The binder covers a patch of a bacterial ABM domain-containing protein where helices meet strands. The helices present acidic side chains, a lysine, and a phenylalanine close to an arginine, while the strands offer exposed backbone, a tyrosine and an aspartate.

Target sequence: MVGGLKVILVKAGHEQEFERLFGELRETMREREPGCLLYALLRSQTNSRSYIVQEQYRDQASLDAHETSEHGKIYFPKIRAVLESITVEYFDVVIS

Starting binder, an 87-residue minibinder: ELERLVRALDEVYERQEAARARGRDPDEVAAAFRAEVRKRILAYLRRRGASRRTIGEARQFFWELQGIDDIAPILAAVLEFLERIGE

In silico complex, binder last:
Amino acid sequence: MVGGLKVILVKAGHEQEFERLFGELRETMREREPGCLLYALLRSQTNSRSYIVQEQYRDQASLDAHETSEHGKIYFPKIRAVLESITVEYFDVVIS
Amino acid sequence: ELERLVRALDEVYERQEAARARGRDPDEVAAAFRAEVRKRILAYLRRRGASRRTIGEARQFFWELQGIDDIAPILAAVLEFLERIGE
């Protein structure tokens, strides 16, 4: 089981567009990524442009499928275009 | 090795440039090139026994590539990245 964390800062004025794009991606993932166990968007209570994405996948193959998905080829560039910054890290799930 | 990877990436670049010249959608060309870059870099790093830290740096870099929409600047960024992690 693989955990993931994205830390995101959205370009000023692009928050609604980011949330819309993320929502469309997330709904597509519900249909096409059965190996994705968690894909949640959290917005900072103190900075409205700051977000976290919480991720969890069954295994490394499920994460690889997410990263190479046809829907990712469409949505990832659109999402990146509205971001000021993104960092991503993946983790072994130790306790769940 | 690294030289073989760079030659393979140059060949992929030329193929995608030819597709763009033939009128293929630039967004599809960029997405295809980014996908080939990811595939080949990860395969190279795994064959070389790269650390989880280095593979993580590559995953971060692939997200930064999503923000570059033309294959020439993508290739330039990739070559710079490969030089940085090869040190």
């Amino acid at each position: 089981m693989v955990g993931g964390l994205k830390v995101i800062l959205v370009k000023a004025g692009h928050e609604q567009e980011f949330e819309r794009l993320f929502g469309e991606l997330r709904e597509t993932m519900r249909e096409r990524e059965p190996g994705c166990l968690l894909y949640a968007l959290l917005r900072s209570q103190t900075n409205s442009r700051s977000y976290i994405v919480q991720e969890q996948y069954r295994d490394q193959a499920s994460l690889d499928a997410h990263e190479t998905s046809e829907h990712g080829k469409i949505y990832f560039p659109k999402i990146r275009a509205v971001l000021e910054s993104i960092t991503v890290e993946y983790f072994d799930v130790v306790i769940s | 090795e690294l030289e073989r990877l760079v030659r393979a990436l140059d060949e992929v670049y030329e193929r995608q440039e030819a597709a763009r010249a033939r009128g293929r959608d630039p967004d599809e060309v960029a997405a295809a090139f980014r996908a080939e870059v990811r595939k080949r870099i990860l395969a190279y790093l795994r064959r070389r026994g790269a650390s989880r830290r280095t593979i993580g740096e590559a995953r971060q870099f692939f997200w930064e590539l999503q923000g570059i929409d033309d294959i020439a600047p993508i290739l330039a960024a990739v070559l710079e990245f490969l030089e940085r992690i090869g040190e």

All structures and binding outcomes here are computed predictions, not measurements.

The binder initially docks through its second and third helices. Arg38 and Arg59 form salt bridges with target Asp64 and Glu67, and Arg52 pairs with target Asp92. Binder Gln60 hydrogen-bonds to the backbone of target Ile86 and Val88, while Trp63 lies against target Lys6, Phe76, Arg80 and Ile86.

Each step mutates the template, meaning the best design so far, and is compared with it. Residues belong to the binder unless marked as the target's.

## Step 1: positions 34 and 66

With p.Arg34Gly/p.Gln66Met, binding is expected to decrease sharply relative to the template. Arg34 only grazes target Pro77, and Met66 keeps the glutamine's contacts with target Phe76 and Arg80. However, Arg38 loses its salt bridges. Glycine may loosen helix 2, though the paired mutations cannot be separated.

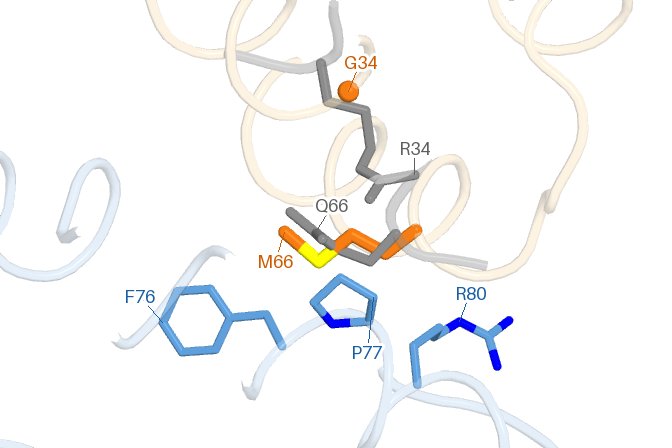
Mutations p.Arg34Gly/p.Gln66Met near target Phe76, Pro77 and Arg80, with old side chains in gray, new ones in orange and target residues in blue. In every panel, a dashed line is a polar contact in that particular model; the discussion ignores those that don't recur across predictions.

## Step 2: positions 52 and 63

The p.Arg52Gln/p.Trp63Met variant falls far short of the template in predicted binding. No reliable pose emerges, so its contacts are unknown. Glutamine lacks the charge that pairs with target Asp92, and methionine lacks tryptophan's broad ring; either loss could matter.

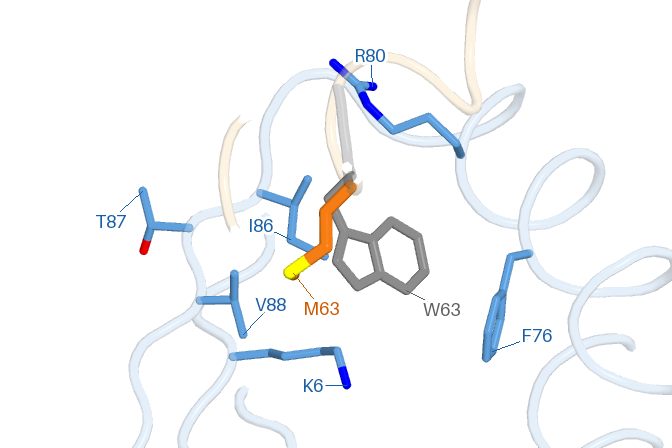
Mutation p.Trp63Met, laid onto the template's pose, near target Lys6, Phe76, Arg80 and Ile86.

## Step 3: positions 54 and 59

As a result of p.Thr54Ile/p.Arg59His, predicted affinity decreases. Neither residue at position 54 makes lasting contact. His59 still touches target Tyr90, but a hydrogen bond to target Glu67 replaces arginine's salt bridges. A shorter, mostly neutral side chain probably serves this acidic patch less well.

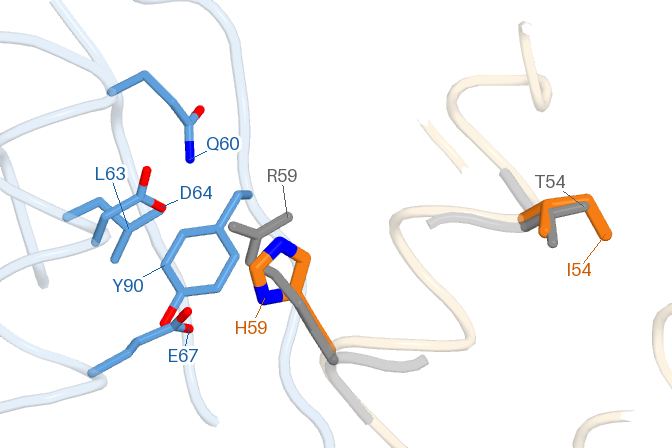
Mutations p.Thr54Ile/p.Arg59His, shown with target Asp64, Glu67 and Tyr90.

## Step 4: positions 62 and 67

The change is p.Phe62Tyr/p.Gly67Ala, and the modelled hold on the target is tighter. Phe62 has no stable contact, whereas tyrosine, with its added hydroxyl, hydrogen-bonds to the backbone of target Glu67 and rests against that residue. Ala67 meets target Arg80, which glycine only brushes, and may also steady helix 3. Elsewhere, Arg46 gains a salt bridge to target Asp64. Both mutations enter the template.

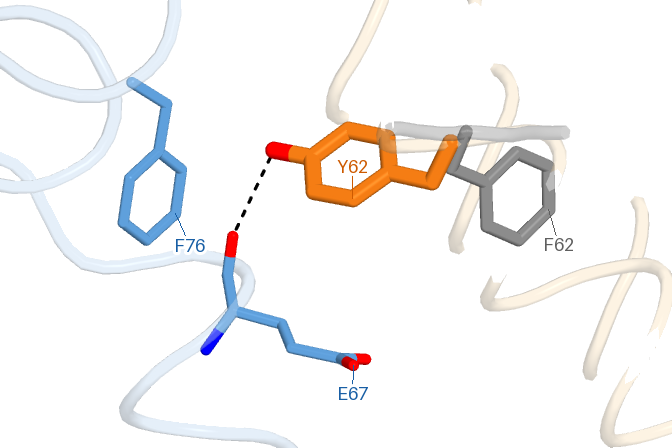
Mutation p.Phe62Tyr near target Glu67 and Phe76.

## Step 5: positions 34 and 38

Once p.Arg34Lys/p.Arg38Lys is introduced, binding is expected to drop well below the template's. Lys34 makes no lasting contact. Lys38 keeps a salt bridge to target Glu67 but loses target Asp64 and Thr68, and Tyr62 lets go of target Glu67. Preserving charge is apparently not enough.

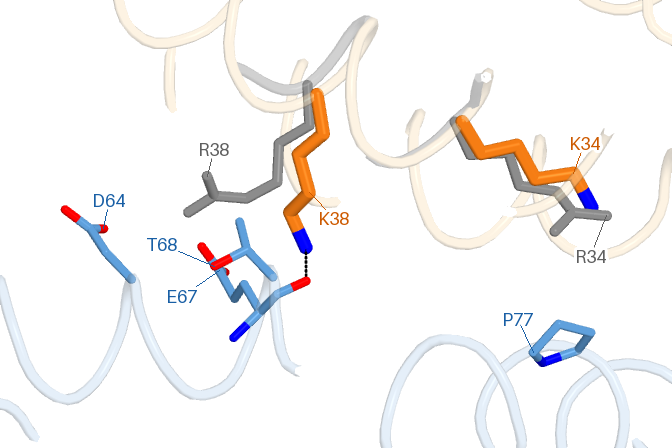
Mutations p.Arg34Lys/p.Arg38Lys near target Asp64, Glu67, Thr68 and Pro77.

## Step 6: positions 59 and 66

In predicted binding, p.Arg59His/p.Gln66Glu underperforms the template. His59 again trades salt bridges for a hydrogen bond to target Glu67, and Arg38 loses its salt bridges too. Glu66 adds contact with target Pro77 but forms no salt bridge with target Arg80, despite their opposite charges.

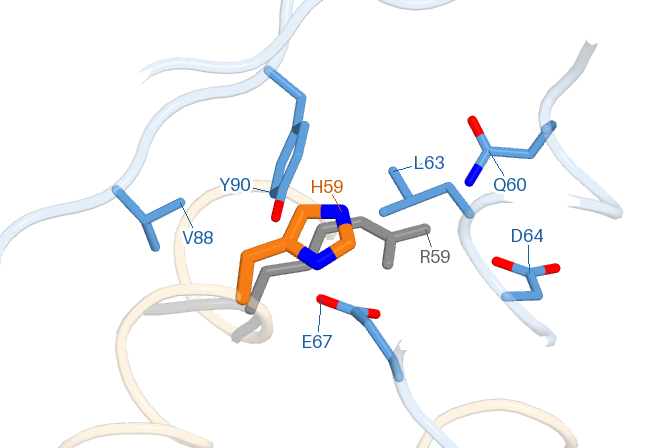
Mutation p.Arg59His near target Leu63, Asp64, Glu67 and Tyr90.

## Step 7: positions 52 and 66

With p.Arg52Tyr/p.Gln66Asp, computed affinity falls steeply. Tyr52 merely skims target Asp92, where arginine makes a salt bridge. Asp66 adds contact with target Pro77, but Arg38 again loses its salt bridges. Weakened charge pairing at both sites is a plausible cause.

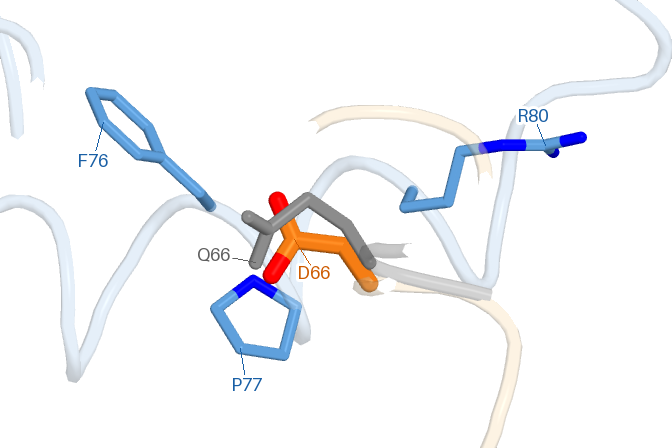
Mutation p.Gln66Asp near target Phe76, Pro77 and Arg80.

## Step 8: positions 46 and 66

The change p.Arg46Tyr/p.Gln66Asn gives a looser predicted hold. Tyr46 gives up the salt bridge to target Asp64 and finds no replacement. Asn66 keeps glutamine's partners and adds target Pro77, which apparently does not compensate.

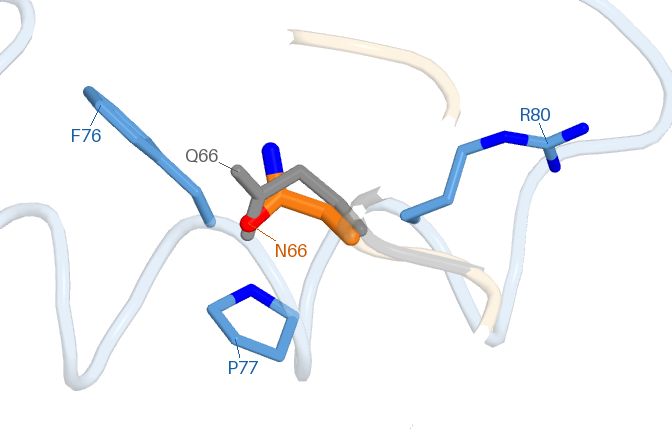
Mutation p.Gln66Asn near target Phe76, Pro77 and Arg80.

## Step 9: positions 59 and 60

For p.Arg59Lys/p.Gln60Ile, binding is expected to decrease greatly. Lys59 still touches target Tyr90 but, although positive, forms no salt bridge. Ile60 has no side-chain amide, so the hydrogen bonds to the backbone of target Ile86 and Val88 vanish. Both polar attachments go at once, and their shares of the loss are unknown.

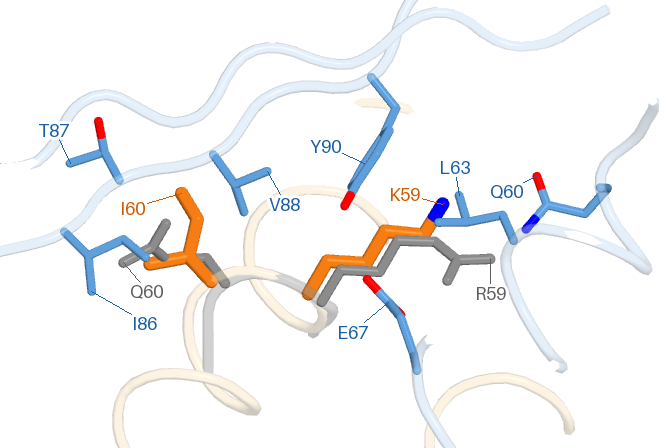
Mutations p.Arg59Lys/p.Gln60Ile near target Glu67, Ile86, Val88 and Tyr90.

## Step 10: positions 31 and 66

The p.Ala31Glu/p.Gln66Leu variant trails the template badly in modelled binding. Ala31 sits against target Lys73, but glutamate touches target Pro77 instead of pairing with the lysine. Leu66 keeps glutamine's partners and also reaches that proline. Arg38 loses its salt bridge to target Asp64, suggesting that helix 2 sits differently.

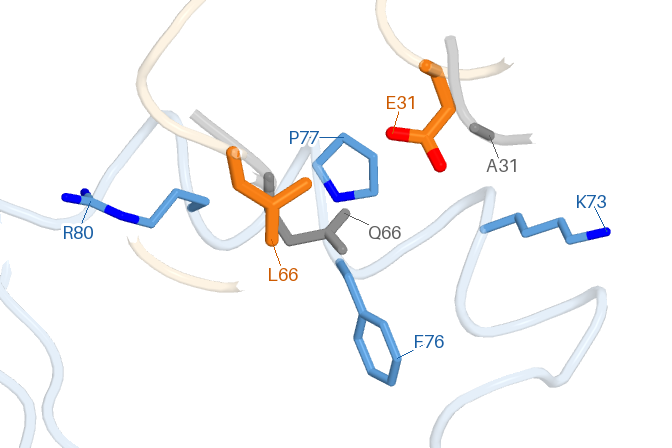
Mutations p.Ala31Glu/p.Gln66Leu near target Lys73, Phe76, Pro77 and Arg80.

## Step 11: positions 31 and 38

As a result of p.Ala31Val/p.Arg38Leu, predicted affinity plunges. Val31 still meets target Lys73. Leu38 touches target Glu67 but can form neither salt bridges nor side-chain hydrogen bonds, probably a poor match for an acidic neighbor.

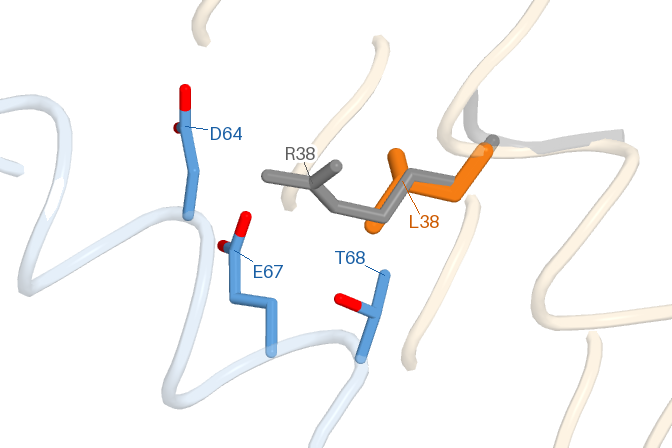
Mutation p.Arg38Leu near target Asp64, Glu67 and Thr68.

## Step 12: positions 32 and 64

The change is p.Ala32Asn/p.Glu64Asp, and the predicted hold tightens. Ala32 has no stable contact, whereas asparagine's amide can accept a hydrogen bond and makes one with target Lys73. Binder position 64 stays out of steady contact. The new bond is the likelier explanation, though it is not tested alone. Both mutations are carried forward.

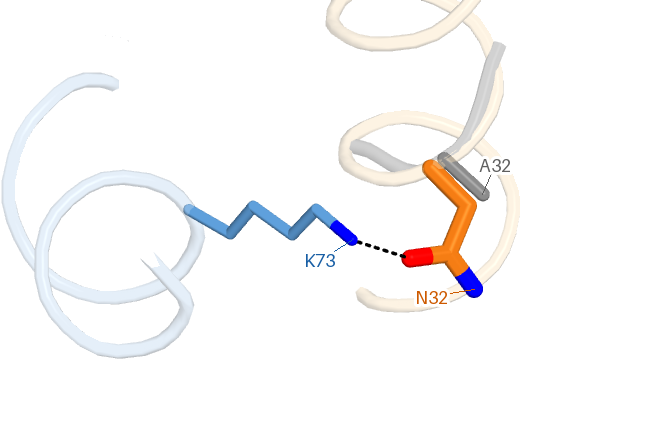
Mutation p.Ala32Asn beside target Lys73.

## Step 13: positions 31 and 66

Once p.Ala31Leu/p.Gln66Thr is introduced, binding is expected to decrease markedly. Leu31 retains contact with target Lys73, while the short, branched Thr66 keeps target Arg80 but loses target Phe76. Arg38 also parts from target Asp64 and Thr68. Extra bulk at position 31 may displace helix 2.

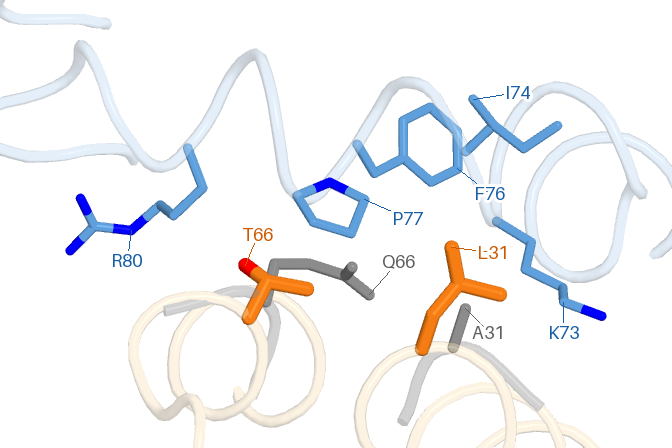
Mutations p.Ala31Leu/p.Gln66Thr near target Lys73, Phe76 and Arg80.

## Step 14: positions 5 and 38

The p.Leu5Val/p.Arg38His variant outperforms the template in predicted binding. Position 5, in helix 1, makes no lasting contact either way. His38 gives up arginine's salt bridges but hydrogen-bonds to target Glu67, and Ala35 settles against target Thr68 and Lys73. A compact polar ring may let helix 2 fit better, so charge at position 38 appears dispensable. Both mutations join the template.

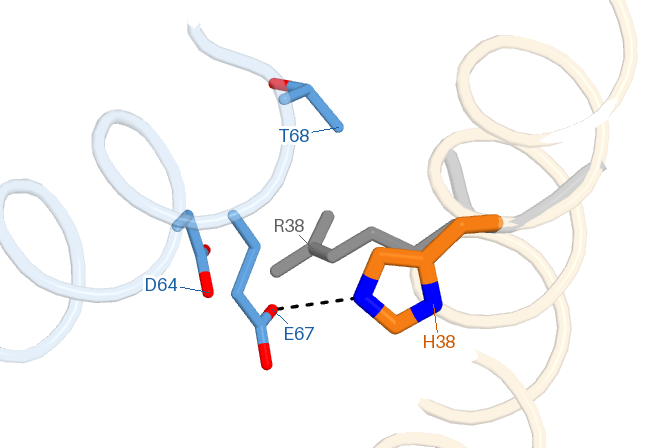
Mutation p.Arg38His near target Asp64, Glu67 and Thr68.

## Step 15: positions 35 and 66

With p.Ala35Leu/p.Gln66Arg, computed affinity decreases. Both residues keep their partners, although Tyr62 loses a contact with target Phe76 and Arg59 a hydrogen bond to target Gln60. The contacts offer little explanation; crowding by leucine or repulsion between Arg66 and target Arg80 is possible.

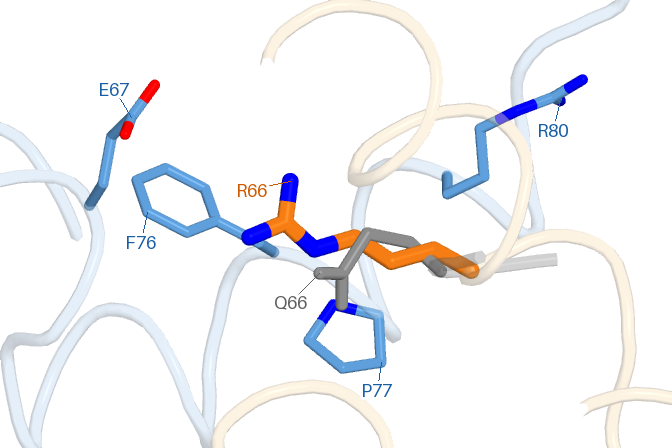
Mutation p.Gln66Arg near target Phe76, Pro77 and Arg80.

## Step 16: positions 59 and 62

The change p.Arg59His/p.Tyr62Phe loosens the modelled hold. His59 again lacks salt bridges. Phe62, without the hydroxyl, loses the backbone hydrogen bond to target Glu67 and all steady contact. His38 also loses its bond to that glutamate, hinting that these interactions support one another.

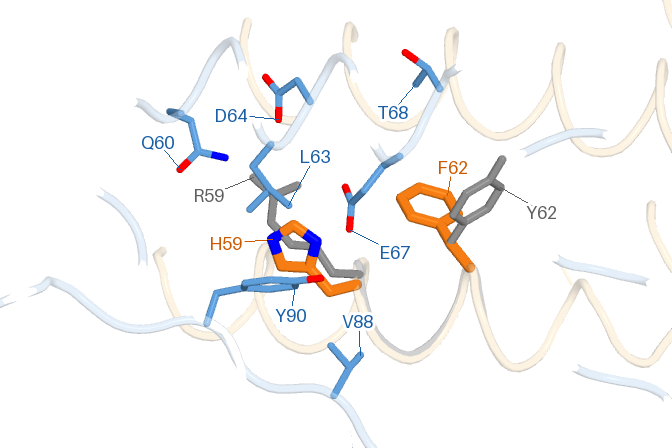
Mutations p.Arg59His/p.Tyr62Phe near target Asp64, Glu67 and Tyr90.

## Step 17: positions 46 and 62

For p.Arg46His/p.Tyr62Val, binding is expected to fall far below the template's. His46 hardly reaches target Asp64, so that salt bridge disappears. Val62, with neither ring nor hydroxyl, loses target Glu67 and Phe76. Once more, His38's hydrogen bond goes as well.

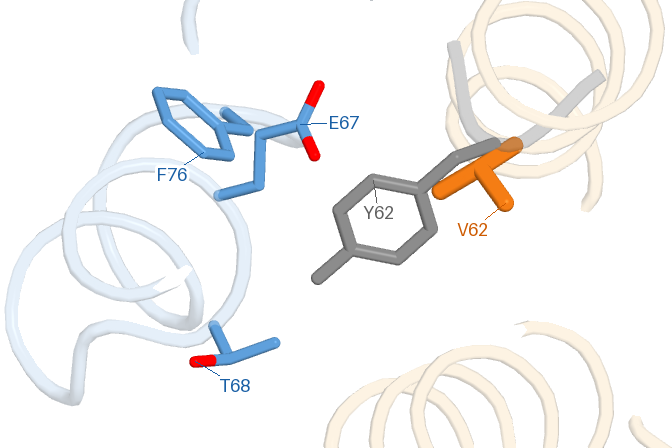
Mutation p.Tyr62Val near target Glu67, Thr68 and Phe76.

## Step 18: positions 59 and 67

The predicted binding of p.Arg59His/p.Ala67Gln roughly parallels the template's. His59 gives up the salt bridges as before, while Gln67 keeps alanine's contact with target Arg80 and adds a hydrogen bond to it. That gain may offset the loss. The template stays unchanged.

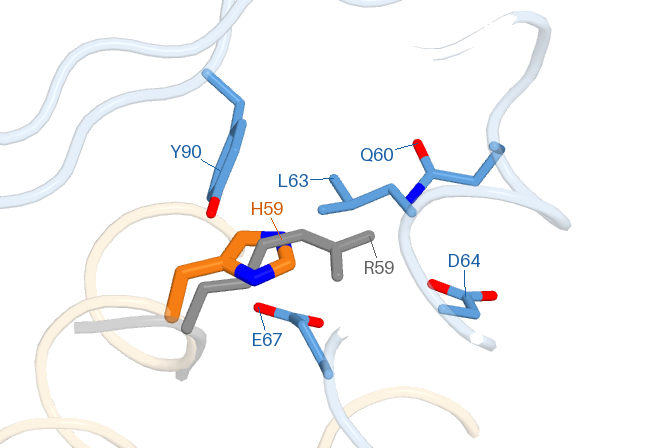
Mutation p.Arg59His near target Gln60, Leu63, Asp64, Glu67 and Tyr90.

## The resulting design

The best design is the template from step 14, carrying p.Leu5Val/p.Ala32Asn/p.Arg38His/p.Phe62Tyr/p.Glu64Asp/p.Gly67Ala. It is predicted to bind far better than the starting binder, with a confidently modelled interface.

Final sequence: ELERVVRALDEVYERQEAARARGRDPDEVAANFRAEVHKRILAYLRRRGASRRTIGEARQFYWDLQAIDDIAPILAAVLEFLERIGE

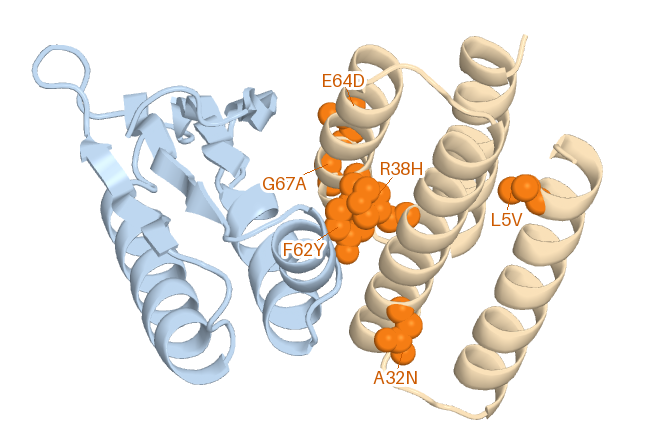
The whole final complex, with the target in pale blue, the binder in pale orange and side chains that differ from the start as orange spheres.

Because the mutations come in pairs, preferences at single positions remain inferences. Around target Asp64 and Glu67, the predictions favor arginines at binder positions 46 and 59, histidine at 38, and tyrosine at 62, whose hydroxyl can reach the target's backbone. Along the strands, they favor Arg52 opposite target Asp92 and the amide of binder Gln60 against the backbone of target Ile86 and Val88.

Near target Phe76 and Arg80, the favored design keeps the broad ring of Trp63, glutamine at 66 and alanine at 67, where glutamine may also serve. Beside target Lys73, it has small alanines at 31 and 35 and a hydrogen-bond acceptor, Asn32.

The predictions argue against enlarging those two helix 2 alanines, putting leucine at 38, or treating lysine as interchangeable with arginine. They also discourage replacing Gln66: every variant that does so has weaker predicted binding, even when it touches more of the target.